Engineer: A tryptophan stands out among the helices of this site, on a DUF1799 domain-containing protein from Burkholderiales.

The target sequence is: MRPSDFPEKDVEVWPEHVDACLLFCSVSTQWRVGMGGATGLDYPAVFATLDRMYRGKTDEQRDAIFADLQVIERAALEHLNESS

The starting minibinder, 94 residues long, is: SNNFTFQDLLKIFIKYFQKQEKEYKAKGSKIALKAAKQHAEIANFLKEVAAIPDPNEQLKALKKQAAEYKAEGAHSQFLLVSMLIYMLQKEMAQ

Computed backbone of the complex, before any changes:
């Protein structure tokens, strides 16, 4: 393979960040419901969904997506605490 | 009672992408500064959508951006905006 056959696209340095957002959207509809709102992500459901959605990725890639999901989860809980 | 409305989702993702922008800027390398710019662009677009009061106009803006990302080959950005379209349409259907 030549470098020109694999142009180093500068475009996708952050795909795990988007993958984490997609995962968050997928699990936010599956796990809660308290009458007062979100109580936290259901991690067994998160791991099952992560394995299904990103089966083709390595363990390291899935771990990175999960770490980013936890950052998003914290931002989500902070947002809820400000609103309620 | 609401869990996460579409507006909540936009605000959460804006904060997340702004955090990533800040972290990449702190690294300061040429590649990191490019990543920071890309994350800033997503955050700015989401802020523009969040500022639109009419959900039908929000949907139009999202669809336009998704088409642009698809035409550019920006696969990850296209997937993100496509999911946001789905989430907004789901909320509007209620």
């Amino acid at each position: 393979m030549r470098p020109s056959d694999f142009p180093e696209k500068d475009v996708e340095v952050w795909p795990e960040h988007v993958d984490a957002c997609l995962l968050f959207c997928s699990v936010s509809t599956q796990w809660r419901v308290g009458m007062g709102g979100a109580t936290g992500l259901d991690y067994p459901a998160v791991f099952a969904t992560l394995d299904r959605m990103y089966r083709g990725k390595t363990d390291e890639q899935r771990d990175a997506i999960f770490a980013d999901l936890q950052v998003i989860e914290r931002a989500a809980l902070e947002h809820l605490n400000e609103s309620s | 009672s609401n869990n996460f409305t579409f507006q909540d989702l936009l605000k959460i993702f804006i904060k997340y992408f702004q955090k990533q922008e800040k972290e990449y800027k702190a690294k300061g390398s040429k590649i990191a500064l490019k990543a920071a710019k890309q994350h800033a662009e997503i955050a700015n677009f989401l802020k523009e959508v969040a500022a639109i009061p009419d959900p039908n106009e929000q949907l139009k803006a999202l669809k336009k951006q998704a088409a642009e990302y698809k035409a550019e080959g920006a696969h990850s950005q296209f997937l993100l905006v496509s999911m946001l379209i789905y989430m907004l349409q789901k909320e509007m259907a209620q």

How do they meet?

Analyst: Binder helices 2 and 4 flank that tryptophan, target Trp14. Helix 1 runs from a nonpolar patch around target Cys21, Phe24 and Ala76 to target His17. All structures and changes in binding here are computed, with none measured. Each variant is compared with the reference, the best design so far.

Engineer: What happens with Ser1Asp at the binder's N terminus and Phe13Ile in helix 1?

Analyst: Predicted affinity decreases. Binder Phe13 lies against target Cys21, Phe24 and Cys25, whereas isoleucine reaches only Cys21. Position 1 has no lasting contact either way, so losing the broad ring is the likelier cause, though the pair does not isolate it.

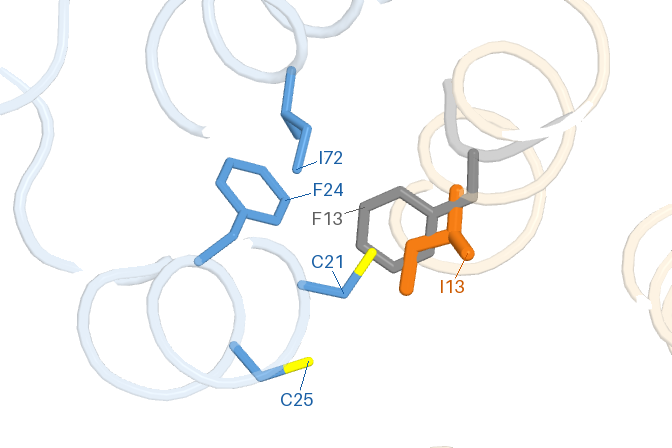
Phe13Ile, with the old side chain gray, the new one orange, and target Cys21, Phe24, Cys25 and Ile72 blue. These views use one predicted model apiece and draw its polar contacts as dashes; the text follows the consensus of the predictions, so the two can differ.

Engineer: And Ser76Ala, in helix 4?

Analyst: It is predicted to be tolerated, without an advantage, so serine stays. The hydrogen bonds to target Glu12 disappear, while alanine keeps the contact with target Val18 and adds Pro15. Nonpolar packing may offset the lost polar contacts.

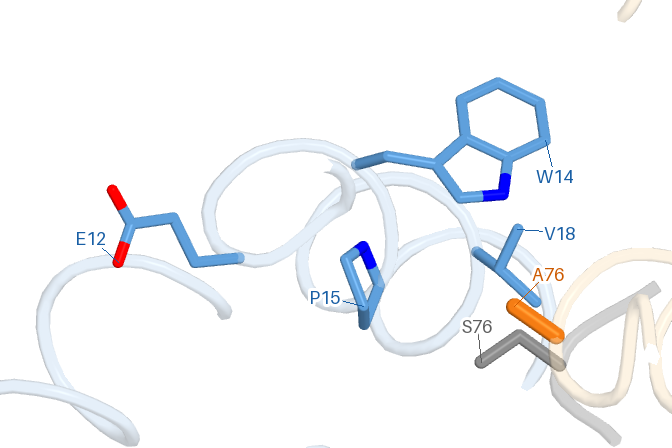
Ser76Ala beside target Glu12, Trp14, Pro15 and Val18.

Engineer: How do Leu9Arg and Ile12Lys fare together in helix 1?

Analyst: They are predicted to destabilize the complex severely. In the reference, binder Leu9 covers target Phe24 and Cys25, and binder Ile12 meets target Ala76 and His79. The variant cannot be placed reliably. Burying positive charges on this largely nonpolar surface is probably costly, but neither substitution can be blamed alone.

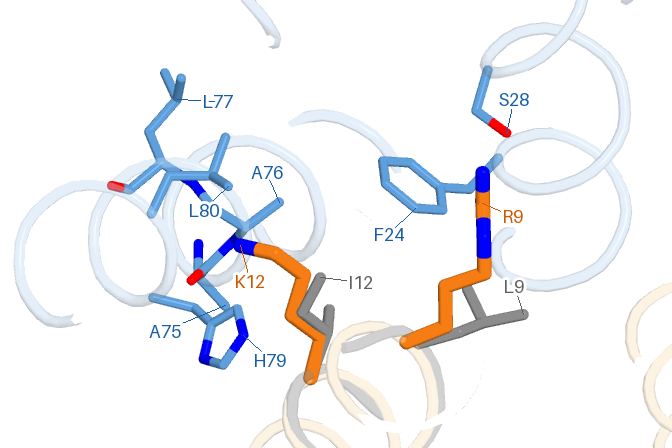
Leu9Arg and Ile12Lys laid onto the reference pose, near target Phe24, Ala76 and His79.

Engineer: What about Tyr16Ile, further along that helix?

Analyst: Predicted affinity decreases sharply. Binder Tyr16 hydrogen-bonds to target His17 and also rests against Cys21, Asp68, Val71 and Ile72. With isoleucine, no dependable bound arrangement emerges. A short, branched side chain presumably cannot bridge these target helices, and it has no hydroxyl to offer.

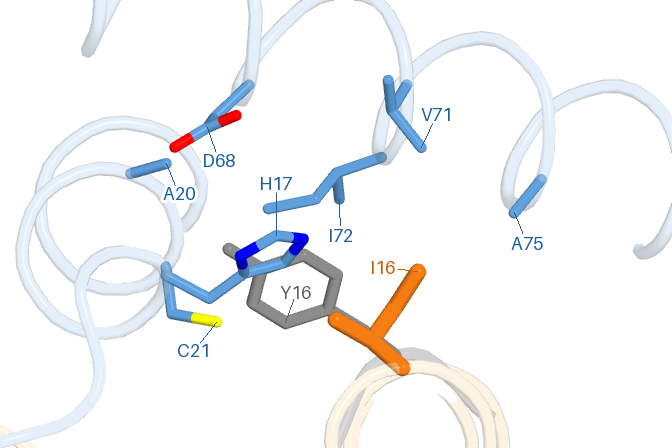
Tyr16Ile among target His17, Cys21, Asp68, Val71 and Ile72.

Engineer: What does Lys90Gly do, near the end of helix 4?

Analyst: Predicted affinity is essentially unchanged, and the reference stands. Neither residue holds a contact with the target, which probably explains the indifference. A new hydrogen bond from binder Gln38 to the backbone of target Glu12 brings no evident benefit.

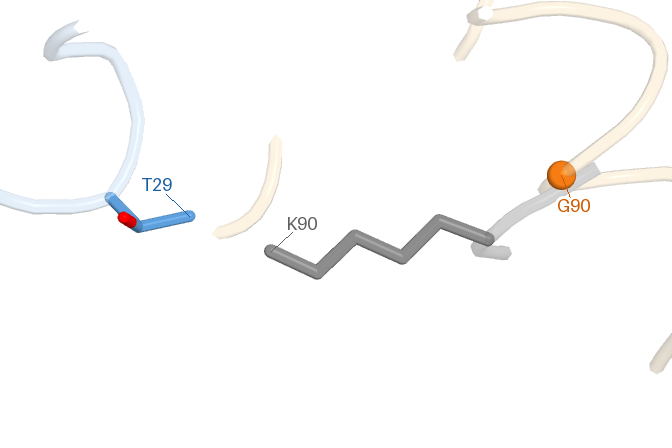
Lys90Gly with target Thr29.

Engineer: What comes of pairing Tyr16Lys in helix 1 with Ser76Ile in helix 4?

Analyst: The pair is predicted to be highly damaging, and where the binder would sit is unclear. Lysine replaces the ring lying across target His17, Cys21, Val71 and Ile72 with a flexible, charged chain. Isoleucine removes the serine hydroxyl beside target Glu12 and adds bulk. Given the Tyr16Ile result, losing tyrosine is the likelier cause, but crowding at binder position 76 may contribute.

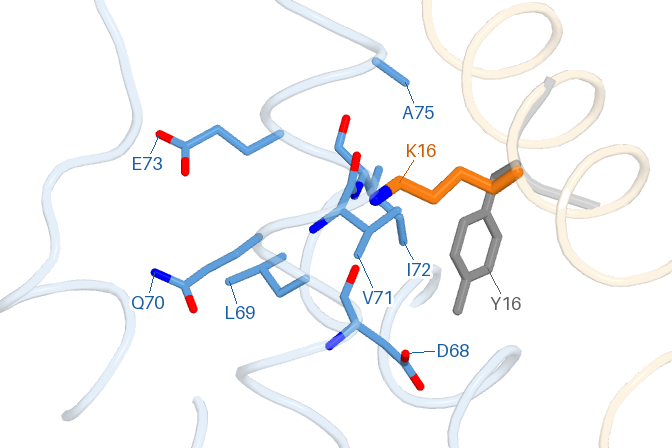
Tyr16Lys laid onto the reference pose, near target Asp68, Val71, Ile72 and Ala75.

Engineer: And Leu79Val, in helix 4?

Analyst: This substitution is predicted to be tolerated, but is not carried forward. Valine retains leucine's contact with target Leu22 and adds target Val18, which binder Leu80 now touches too. Either aliphatic side chain seems to suit this nonpolar spot.

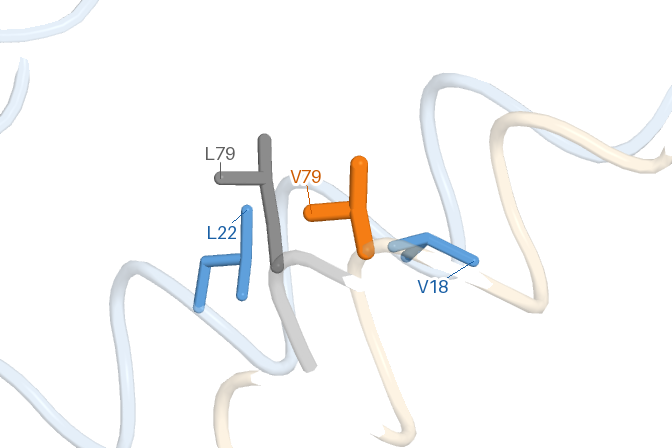
Leu79Val beside target Val18 and Leu22.

Engineer: In helix 2, what comes of Gln38Glu?

Analyst: Predicted affinity holds about level, so glutamine remains. It hydrogen-bonds to the backbone of target Asp10 and Val11. Glutamate, whose charged side chain can only accept hydrogen bonds, gives those up and bonds to target Trp14. One polar arrangement appears about as useful as the other.

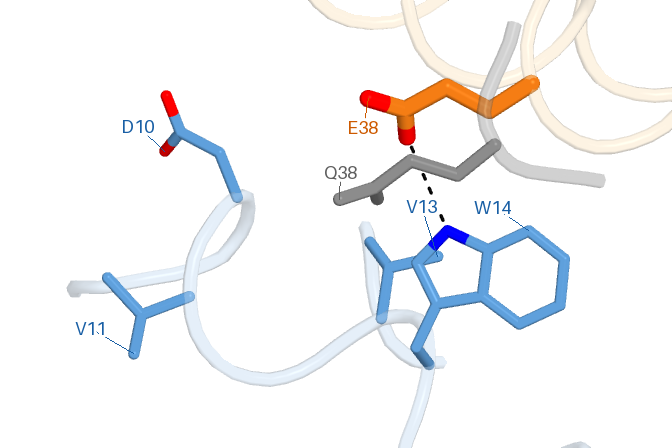
Gln38Glu with target Asp10, Val11, Val13 and Trp14.

Engineer: Suppose helix 1 carries both Phe17Thr and Tyr24His.

Analyst: That pair is predicted to be damaging. Threonine loses the phenylalanine's contact with target Cys21. Histidine only grazes target His17, where tyrosine provides both packing and a hydrogen bond, and binder Tyr16 slips off target Asp68. Both replacements may be too short, though their effects cannot be separated.

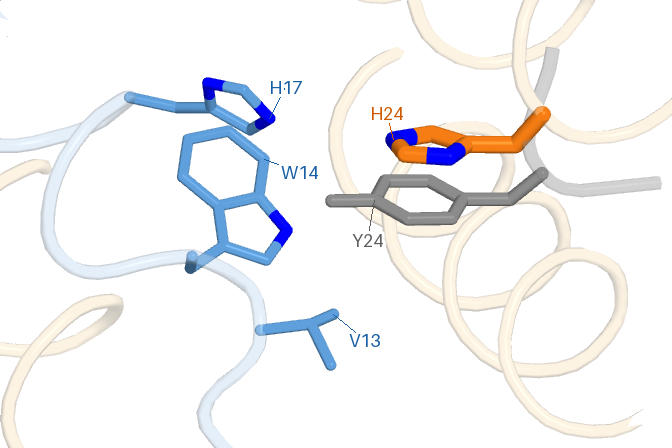
Tyr24His near target Val13, Trp14 and His17.

Engineer: What about Ile12Phe with Lys15Glu, also in helix 1?

Analyst: A large decrease in predicted affinity follows, leaving the binder's placement uncertain. Binder Lys15 forms a salt bridge with target Glu82 in the reference, so glutamate could bring repulsion. Phenylalanine could also crowd the space isoleucine occupies against target Ala76 and His79. Either or both may be responsible.

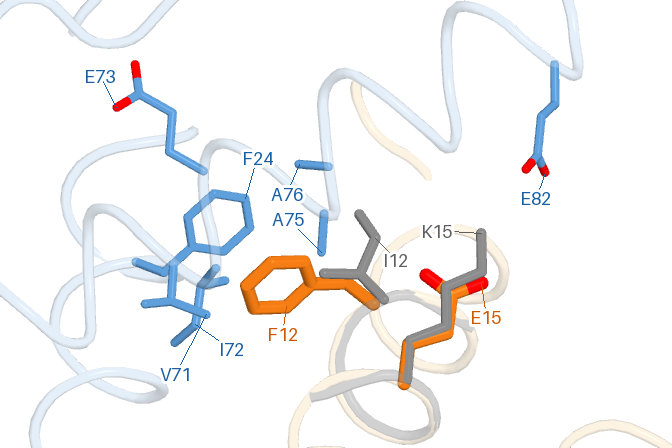
Ile12Phe and Lys15Glu laid onto the reference pose, near target Phe24, Ala75, Ala76 and Glu82.

Engineer: How does Met83Leu, in helix 4, compare?

Analyst: It is predicted to leave the complex about as stable, and methionine stays. Leucine preserves the packing against target Leu22 and Cys25 and adds Cys21, while binder Gln20 loses its hydrogen bond to target His17. Nonpolar character may matter more here than exact shape.

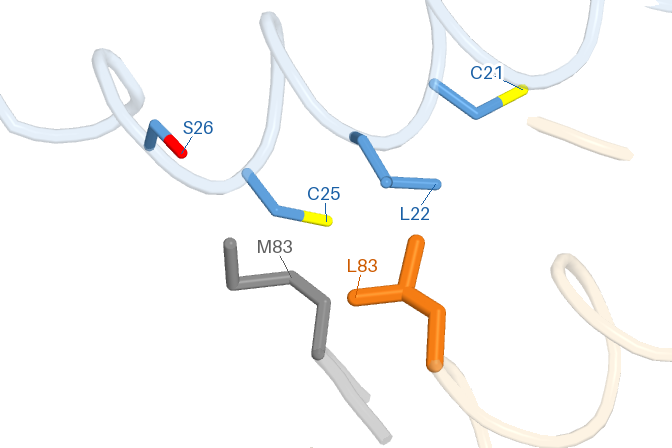
Met83Leu beside target Cys21, Leu22 and Cys25.

Engineer: And Phe13Ser in helix 1, with Lys34Arg in helix 2?

Analyst: The combination is predicted to be severely damaging, with no trustworthy bound structure. In the reference, binder Lys34 touches target Asp10, and arginine would preserve its charge. Serine, however, removes the ring covering target Cys21, Phe24 and Cys25. That looks like the greater disruption, although this variant cannot establish it.

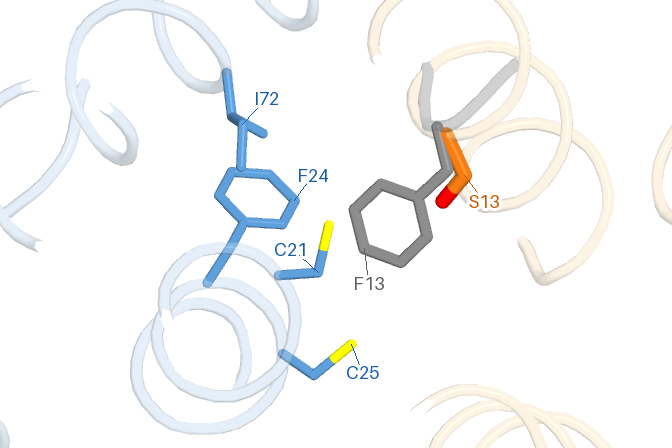
Phe13Ser laid onto the reference pose, with target Cys21, Phe24, Cys25 and Ile72.

Engineer: What happens with Ile12Thr in helix 1 and Met87Gln in helix 4?

Analyst: Predicted affinity increases greatly, and this variant becomes the reference. Where isoleucine meets target Ala76 and His79, threonine sits against Phe24, Ala75 and Ala76. Glutamine reaches target Cys25, whereas methionine has no persistent contact.

Neighboring contacts shift as well. Binder Phe4, Phe13 and Lys15 gain target Ser28, Ile72 and Ala75 respectively, while binder Tyr16 leaves target Asp68 and binder Lys19 leaves target Val71. The smaller threonine may let helix 1 settle more comfortably against the target's alanines, but the credit belongs to the pair.

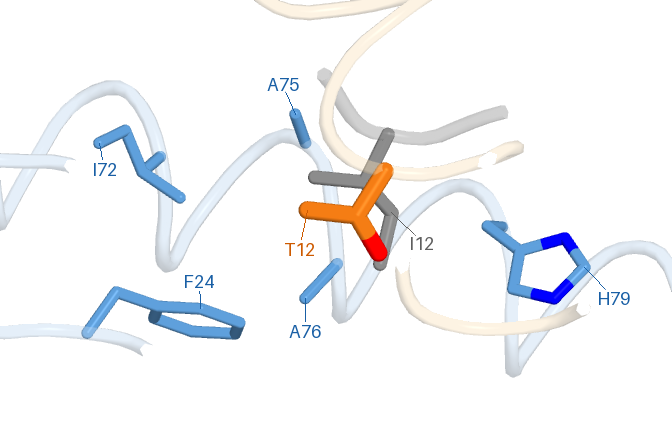
Ile12Thr among target Phe24, Ala75, Ala76 and His79.

Engineer: On that reference, what does Tyr16Met do in helix 1?

Analyst: It is predicted to destabilize the complex, so tyrosine is retained. Here tyrosine touches target His17, Cys21, Val71 and Ile72, and methionine keeps only Ile72. Together with the isoleucine result, this suggests that being nonpolar is insufficient and that the position needs the ring's breadth.

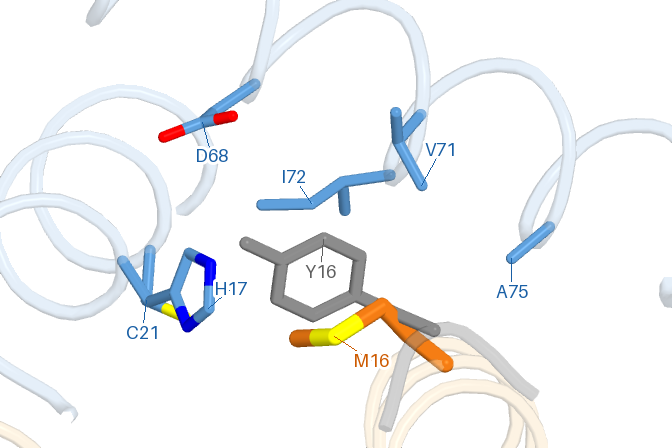
Tyr16Met with target His17, Cys21, Val71 and Ile72.

Engineer: And Phe13Ile by itself, in the same helix?

Analyst: Predicted affinity decreases, and phenylalanine stays. Its ring spans target Cys21, Phe24, Cys25 and Ile72, of which isoleucine retains just Cys21. This time the substitution is isolated, supporting the inference that a broad aromatic face suits the patch better than a branched chain.

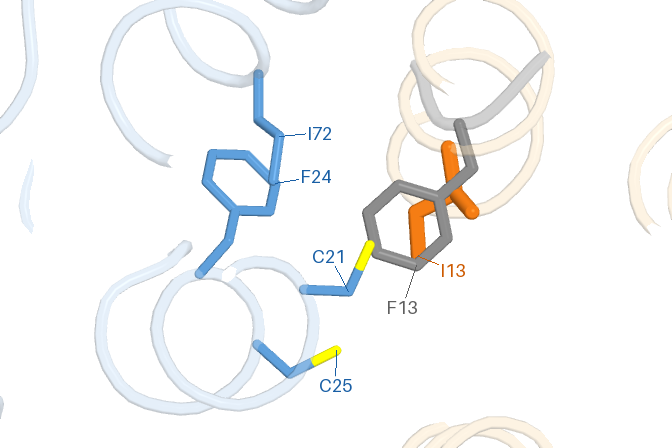
Phe13Ile beside target Cys21, Phe24, Cys25 and Ile72.

Engineer: What about His39Phe, in helix 2?

Analyst: It is predicted to be advantageous and joins the reference. Both rings lie against target Trp14 and His17. Phenylalanine gives up histidine's hydrogen bond to His17, and binder Tyr16 loses its packing there, so the contacts alone do not explain the gain. A less polar ring may be easier to bury beside the tryptophan.

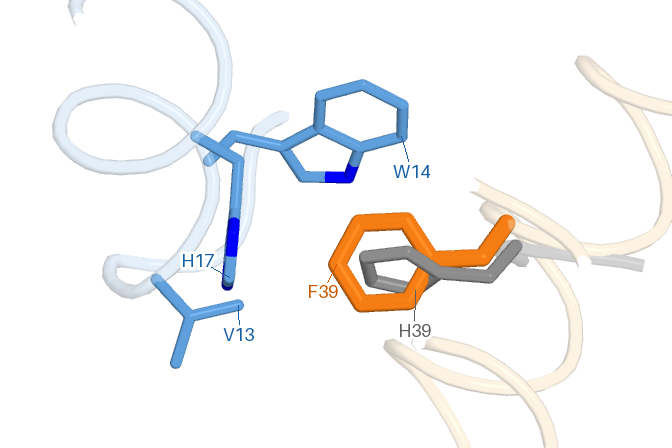
His39Phe with target Val13, Trp14 and His17.

Engineer: Which design comes out best overall?

Analyst: The one carrying Ile12Thr, His39Phe and Met87Gln, whose predicted affinity is far above that of the start.

Its sequence is: SNNFTFQDLLKTFIKYFQKQEKEYKAKGSKIALKAAKQFAEIANFLKEVAAIPDPNEQLKALKKQAAEYKAEGAHSQFLLVSMLIYQLQKEMAQ

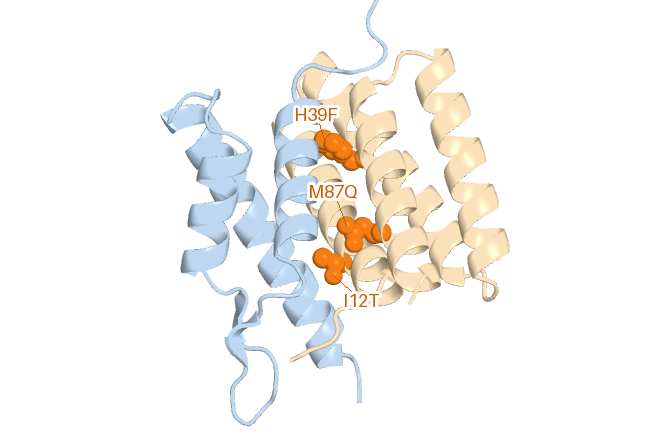
The whole final complex, with the target pale blue, the binder pale orange and the side chains that differ from the start as orange spheres.

Engineer: So what does this target want from a binder?

Analyst: The predictions favor aromatic side chains at the heart of the interface: binder Phe13 over target Cys21, Phe24 and Cys25, binder Tyr16 between target His17 and Ile72, and binder Phe39 against target Trp14 and His17. They also favor a small threonine at binder position 12 together with glutamine at 87. Paired substitutions give less direct support for keeping binder Leu9 nonpolar, Phe17 and Tyr24 large and aromatic, and Lys15 positive opposite target Glu82.

Binder positions 38, 76, 79, 83 and 90 are predicted to tolerate the substitutions tried there singly. The predictions argue against removing the rings at 13 and 16, shortening 17 and 24 together, putting positive charges at both 9 and 12, or combining extra bulk at 12 with a negative charge at 15.